The starting design is a 72-residue helical minibinder that lays its second and third helices against the small subunit of phosphomevalonate dehydratase.

Target sequence: MEIKGRSISKGIVEGEALVSHKPISFLGGVNKEGIVVDRESDIYGKSIKDRILVFPTGKGSTVGSYVIYALGRKGILKGIVNRECEPIVATGAILGRIPLVDNIDISKIETGDWVVLDGDKGIVKIYKRD

Starting binder sequence: DEEEEEEDLEALLEKLLKLIKKFGDDDDFKEIGKIVVEVIAKFKGDPKFIKELLKSMIDMLEFLFEDDDDEQ

In silico complex, binder last:
Amino acid sequence: MEIKGRSISKGIVEGEALVSHKPISFLGGVNKEGIVVDRESDIYGKSIKDRILVFPTGKGSTVGSYVIYALGRKGILKGIVNRECEPIVATGAILGRIPLVDNIDISKIETGDWVVLDGDKGIVKIYKRD
Amino acid sequence: DEEEEEEDLEALLEKLLKLIKKFGDDDDFKEIGKIVVEVIAKFKGDPKFIKELLKSMIDMLEFLFEDDDDEQ
């Protein structure tokens, strides 16, 4: 299945989806190793490493941009798909060289799906896992 | 809604370039300059989003350099 969205940050990556249905706060919610440490998160305890992180929108402060940037520089956060991207998340992704596409109906993506994220064209290809 | 946005855009660009020049090297300046050009071209239909991105970049860079600038 292929969905057209909006290119926010360039790059083409693919990987297993990790889907959160709640907004993600990167400051205080994701540690420097890429583990979700926000106990209120629906993906608490999971690792974002080597996955395409899928969530509706970000929340939090300007410092969240730096956390995203650093995770991208470390090669931990591979790619992002959003329902609607906020400037804080977009900034961190663009500067951190993390491909990002938003305006995606993320209800079409489930954790474990294989996702090809084309940040150059703003396209998300979803391969369902049984 | 457009209050000071054009002045804000020009002021934001100037502030961003000053931060890069003060704390970055020539490679950083080239890299971020490319990103800014790409952002302006990519989001030309949404100048409010461009301003929000530039503002976010400035805020992030100021946070990174805060320890060096705490003293006068």

Binder helix 2 forms salt bridges with target R97 and K10 and reaches target S7 and I8. Helix 3 covers a largely hydrophobic stretch of the target, from P87, A90, T91, I94 and L95 across to T62, V63, S65, Y66 and Y69. All structures and binding effects here are predictions, not measurements, and may be mistaken. Each round edits the binder that ranks highest so far, called the reference.

The first round combines E31Q, E38Q, F49V and L53V. The glutamates pair with target R97 and K10, while F49 touches target I8 and L53 meets target A90 and I94. The variant ranks far lower and cannot be placed reliably on the target. Removing charges while shrinking hydrophobic side chains probably costs too much at once.

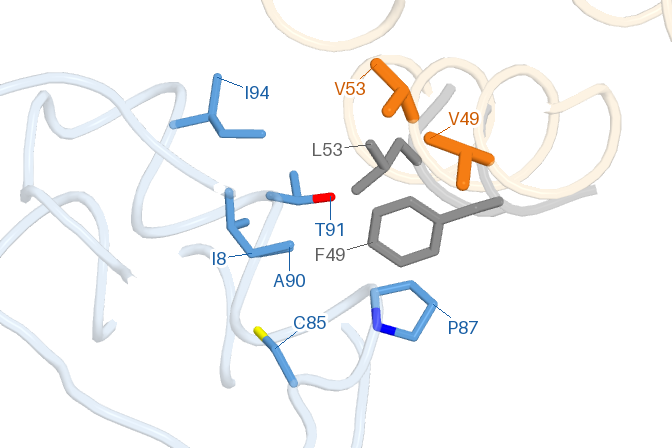
L53V and F49V near target I8, A90 and I94, with the variant overlaid on the earlier pose, old side chains in gray, new ones in orange and target residues in blue. In every panel, a dashed line is a polar contact in that particular model; the description keeps to bonds found in a majority of the models.

Next come I35V and D46N. I35 rests against target L95 and R97, and D46, in a loop, grazes target R6. The calculation disfavors the pair. V35 only brushes target I94 and N46 has no lasting partner, suggesting that lost reach, lost charge or both matter.

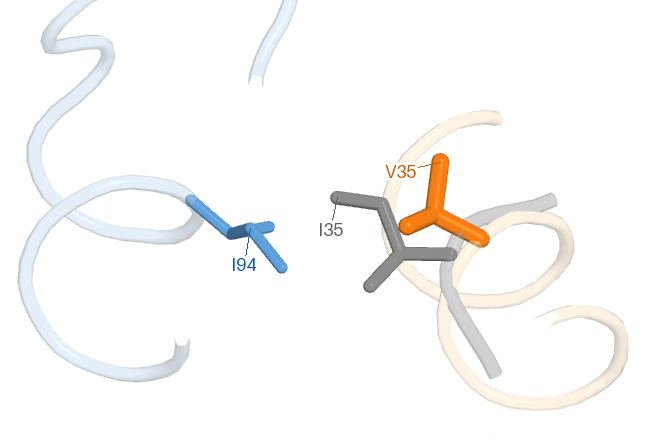
I35V beside target I94, with the old binder overlaid on the new pose.

Round three makes I35G, E38Q, F49K and S56A. The old residues contact target L95 and R97, K10, I8 and T91, respectively, with S56 contributing a hydrogen bond. This design ranks much lower, and its position is uncertain. Glycine strips away a hydrophobic side chain and lysine puts charge where a ring was, either of which could hurt.

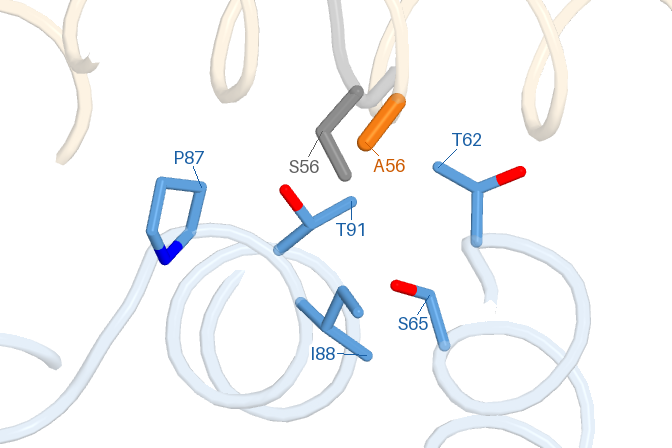
S56A among target T62, S65, P87 and T91.

K42M, F43Y and F63L follow. K42 hydrogen-bonds to target S7, F43 touches target I8, and F63 touches target V63. The result ranks lower, without a trustworthy binding arrangement. Methionine cannot replace lysine's side-chain hydrogen bond, which may be part of the cost.

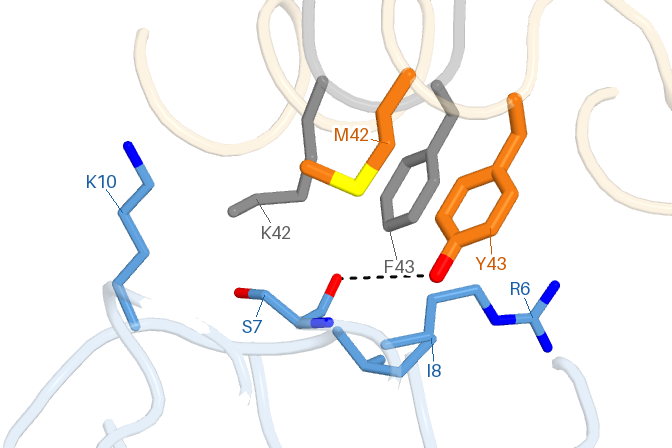
F43Y and K42M near target R6, S7, I8 and K10.

Round five tries E38R, F43D, E52L and L64F, at positions contacting target K10, I8, P87 and Y66, in that order. The set is disfavored, and its placement is again unresolved. Arginine could repel target K10, and aspartate is a poor partner for a hydrophobic isoleucine.

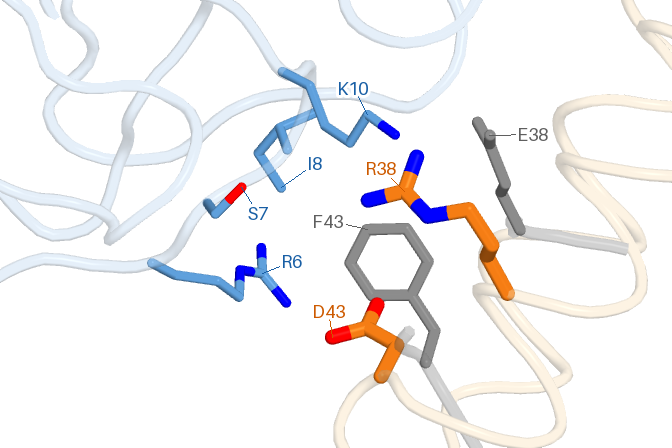
E38R and F43D near target I8 and K10, with the variant superimposed on the earlier pose.

Round six pairs E52G with L53I. E52 lies against target P87, and L53 against target A90 and I94. The design ranks higher and becomes the reference. G52 only skims target P87, while I53 meets target P87 and A90 and makes a backbone hydrogen bond to target T91. Binder F49 gains target E86 and A90, and D59 hydrogen-bonds to target T62. In exchange, the E38 salt bridge drops out, as do the S56 hydrogen bond and M57 contact with target T91. Less bulk beside the proline may let helix 3 settle differently, though neither edit is tested alone.

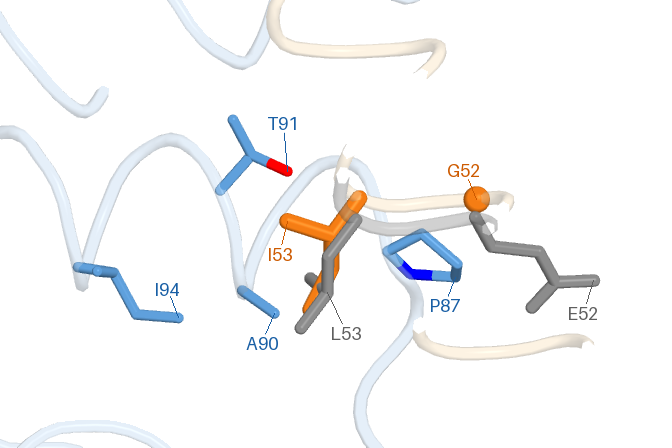
L53I and E52G beside target P87, A90, T91 and I94.

The next edits are G52R, I53L, S56H and L64E. G52 and I53 sit by target P87, S56 now hydrogen-bonds to target S65, and L64 touches target Y66. The calculation strongly disfavors them and finds no dependable pose. Arginine and histidine may crowd the surface around target P87 and T91.

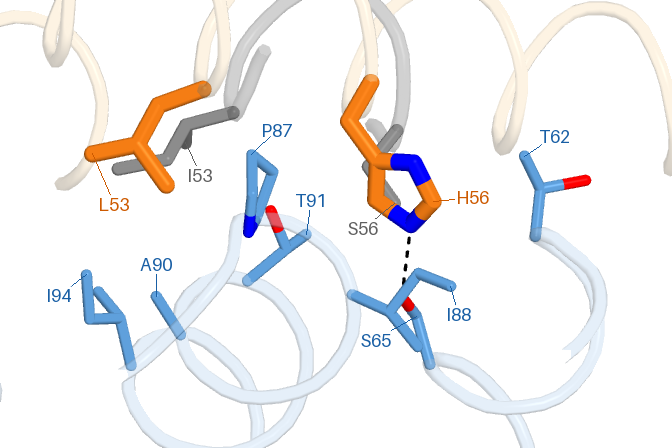
S56H and I53L near target S65, P87, A90 and T91.

Round eight brings K51I, S56N, D59V and M60V. K51 has no regular target partner, S56 and D59 hydrogen-bond to target S65 and T62, respectively, and M60 touches target S65, Y66, Y69 and L95. The calculation favors this set, making it the reference. N56 keeps the bond to target S65, adds one to the backbone of target P87, and lies against target T62 and T91. V59 meets target V63, V60 retains all of methionine's partners, and I51 stays out of contact. Nearby, binder F63 gains target Y66, L64 gains target Y69, and M57 regains target T91. An amide bridging polar groups, with compact hydrophobic neighbors, plausibly fits this surface more closely.

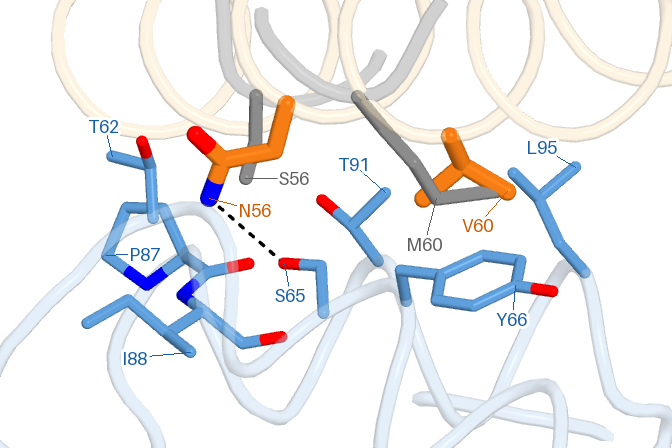
S56N and M60V among target T62, S65, Y66, P87, T91 and L95.

On helix 2, round nine makes I35M and V39F, where I35 touches target L95 and V39 grazes target I94. The pair ranks far lower. Both new side chains meet target I94, and M35 also reaches target R97, but it leaves target L95 and N56 loses its bond to target S65. Extra bulk here may displace the binder.

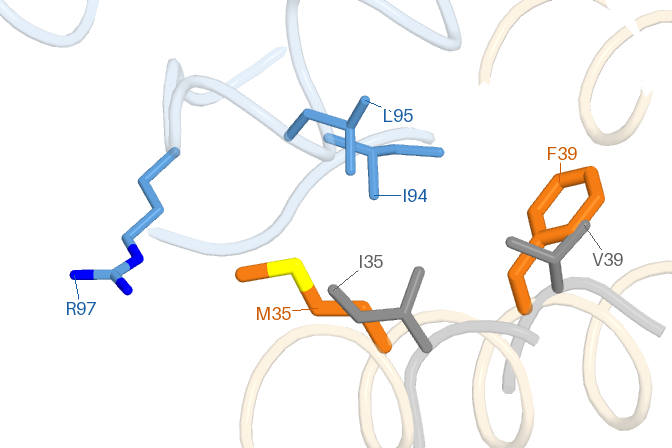
I35M and V39F against target I94, L95 and R97.

Round ten combines F49M, V59N and V60L. F49 spans target I8, E86, P87 and A90, V59 touches target V63, and V60 fills the site formed by target S65, Y66, Y69 and L95. The variant falls lower in rank. M49 keeps only target E86 and P87, N59 shifts to target T62, and L60 keeps only target Y66. Binder I53 and N56 also lose hydrogen bonds. This looser fit apparently outweighs a new salt bridge from D46 to target R6.

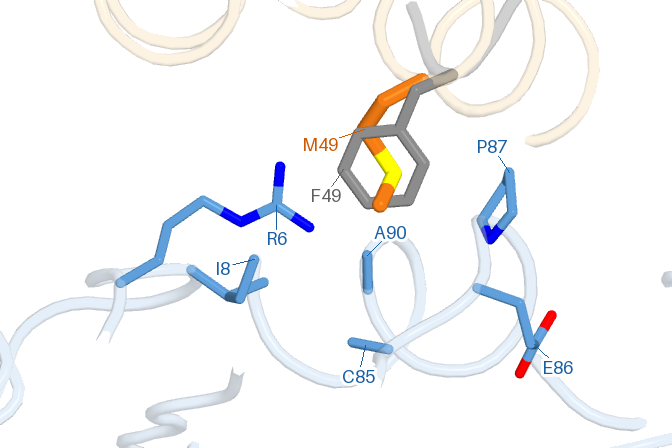
F49M near target I8, E86, P87 and A90.

Then come L16I, F63I and D70A. Only F63 has steady contacts, with target V63 and Y66. The design ranks higher and takes over as the reference. I63 keeps just target Y66, I16 and A70 remain out of contact, and M57 lets go of target T91. The contacts do not explain the gain, which could arise within the binder itself.

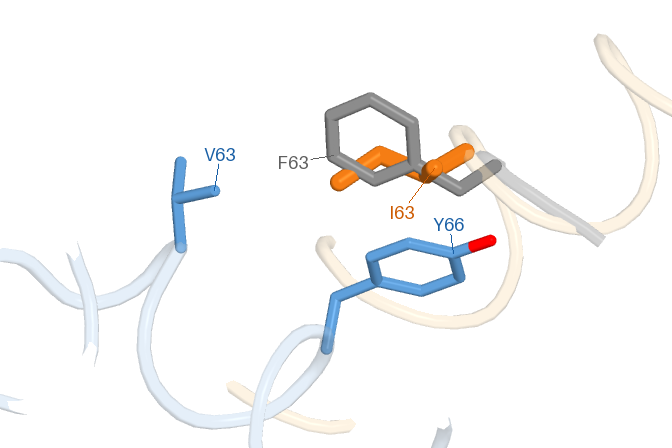
Binder edit F63I beside target V63 and Y66.

Round twelve tests K42Q and F65V. K42 hydrogen-bonds to target S7 and touches target I8, whereas binder F65 has no consistent partner. The ranking is essentially unchanged, so the reference stays. Q42 bonds to the backbone of target S7, and V65 remains out of contact. A hydrogen-bonding side chain may suffice at position 42, even without charge.

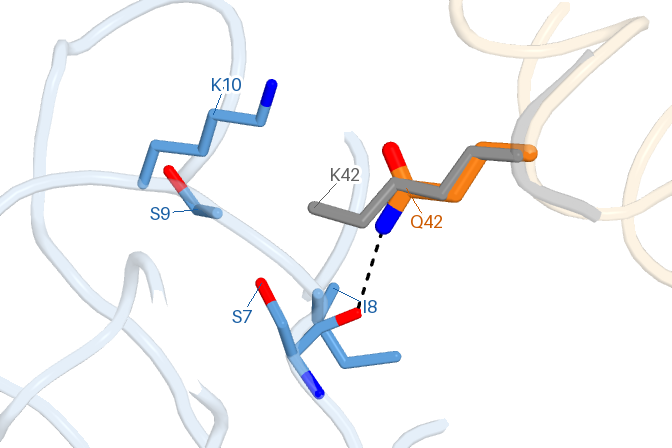
K42Q beside target S7, I8, S9 and K10.

In round thirteen, the edits are V59A and V60I. V59 now touches target T62 and V63, and V60 occupies its site by target Y66 and Y69. The pair is disfavored. A59 only brushes target T62, and I60 loses target Y69. Alanine seems too short, while isoleucine's extra carbon may alter the seating.

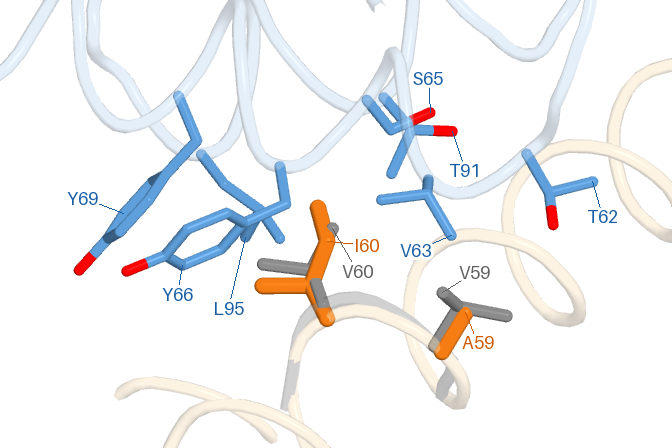
V60I and V59A near target T62, V63, Y66 and Y69.

G52L and N56L come next. G52 skims target P87 and T91, while N56 touches target T62 and T91 and bonds to the backbone of target P87. The variant ranks much lower, with no reliable placement. Leucine at 56 cannot form that bond, and at 52 it may obstruct a close approach.

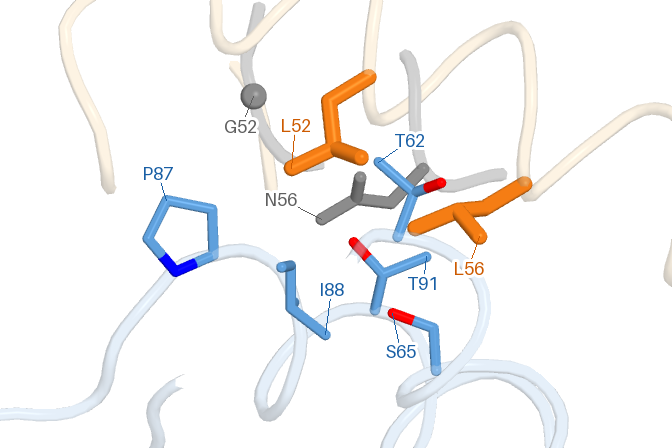
N56L and G52L near target T62, P87 and T91.

Round fifteen makes E31Y and V60E, replacing the salt-bridge partner of target R97 and the valine beside target Y66, Y69 and L95. These edits are strongly disfavored. Y31 hydrogen-bonds to target R97 and the backbone of target L95, but E60 loses target Y69, and neighboring V59 loses target T62 and V63. Burying a carboxylate among hydrophobic groups is a likely penalty, as is giving up the salt bridge.

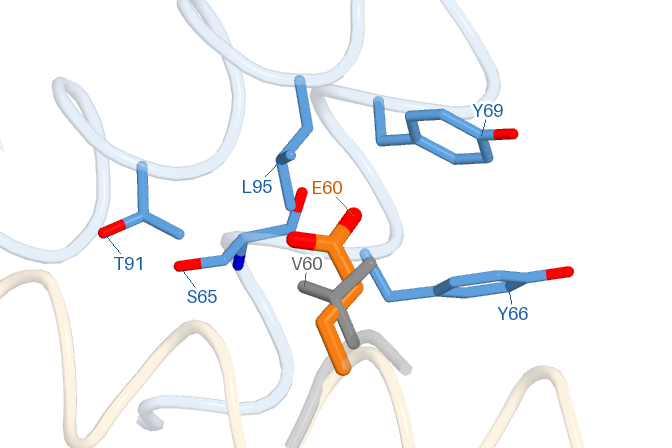
V60E among target S65, Y66, Y69 and L95.

Round sixteen pairs F49W with I53S. Both old residues touch target P87 and A90, and F49 also reaches target I8 and E86. The design ranks far lower. W49 trades target I8 for C85, S53 keeps only the backbone bond to target T91, and K42 loses its bond to target S7. Serine probably leaves a hydrophobic gap that the larger ring cannot make up for.

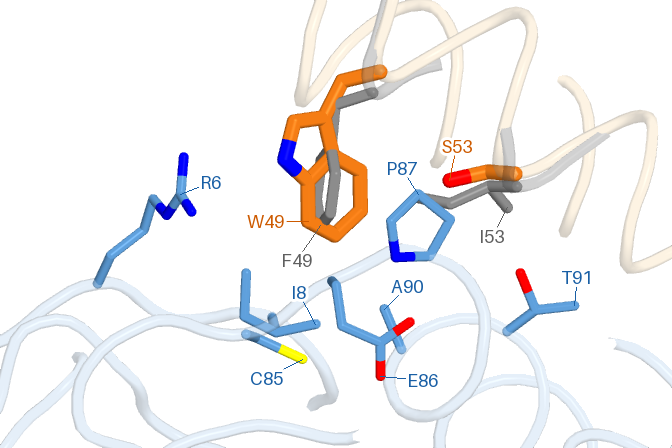
F49W and I53S near target I8, C85, P87, A90 and T91.

The following set is E31D, I32F, F43I and I53L. E31 pairs with target R97, I32 has no regular partner, F43 touches target I8, and I53 meets target P87 and A90. The calculation disfavors it by a wide margin. D31 loses the salt bridge, I43 only grazes target R6 and I8, and L53 retains just the backbone bond to target T91. F32 reaches target L95 and R97, but binder I35 and M57 lose target L95. Even chemically similar replacements appear to lack the needed reach or shape.

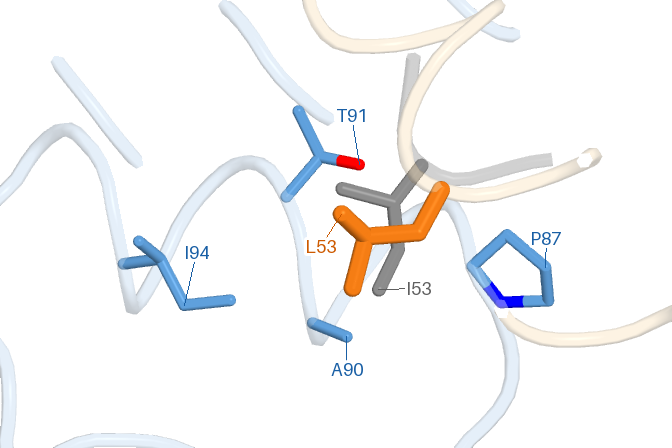
I53L beside target P87, A90, T91 and I94.

Round eighteen combines F43L and V60I, at the contacts with target I8 and the site by target Y66 and Y69. It ranks lower. L43 only brushes target R6 and I8, and I60 again loses target Y69. Binder F49 gains target R6 and C85, but K42 and V59 shed contacts. The pattern suggests that both original side chains fit better.

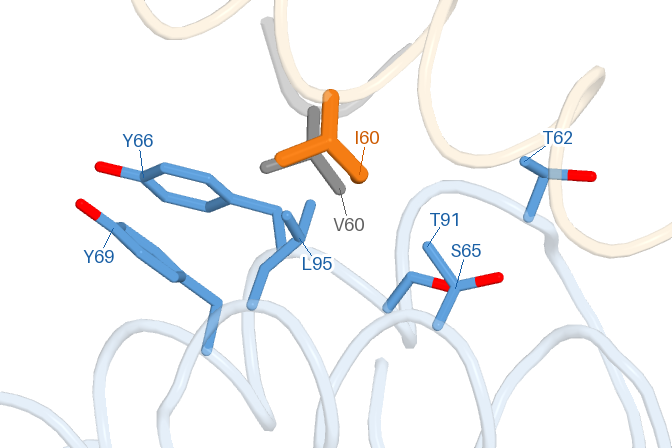
V60I among target S65, Y66, Y69 and L95.

The best design overall is the reference from round eleven, carrying L16I, K51I, E52G, L53I, S56N, D59V, M60V, F63I and D70A. It ranks far higher than the start, and its interface is predicted with confidence.

Final binder sequence: DEEEEEEDLEALLEKILKLIKKFGDDDDFKEIGKIVVEVIAKFKGDPKFIIGILKNMIVVLEILFEDDDAEQ

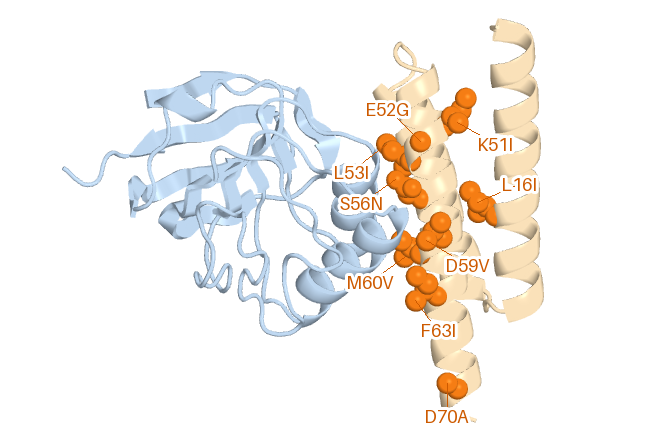
The whole final complex, with the target in pale blue, the binder in pale orange and side chains that differ from the start as orange spheres.

Because every round changes several residues, preferences at single positions remain inferences. On helix 3, the predictions favor phenylalanine at 49 spanning target I8, E86, P87 and A90, glycine at 52, and isoleucine at 53 against target P87 and A90. They favor asparagine at 56 to bond with the backbone of target P87, valine at 59 for target T62 and V63, and valine at 60 for target S65, Y66, Y69 and L95. Hydrophobic M57, I63 and L64 complete this face against target L95, Y66 and Y69.

On helix 2, the predictions favor glutamates at 31 and 38 opposite target R97 and K10, the latter bridge being present again in the final model. They also favor isoleucine at 35 against target L95, lysine or glutamine at 42 for target S7, and phenylalanine at 43 against target I8. They argue against bulk at 39 or 52, charge at 60, shrinking 43, 49 or 53, and losing the hydrogen-bonding side chain at 56.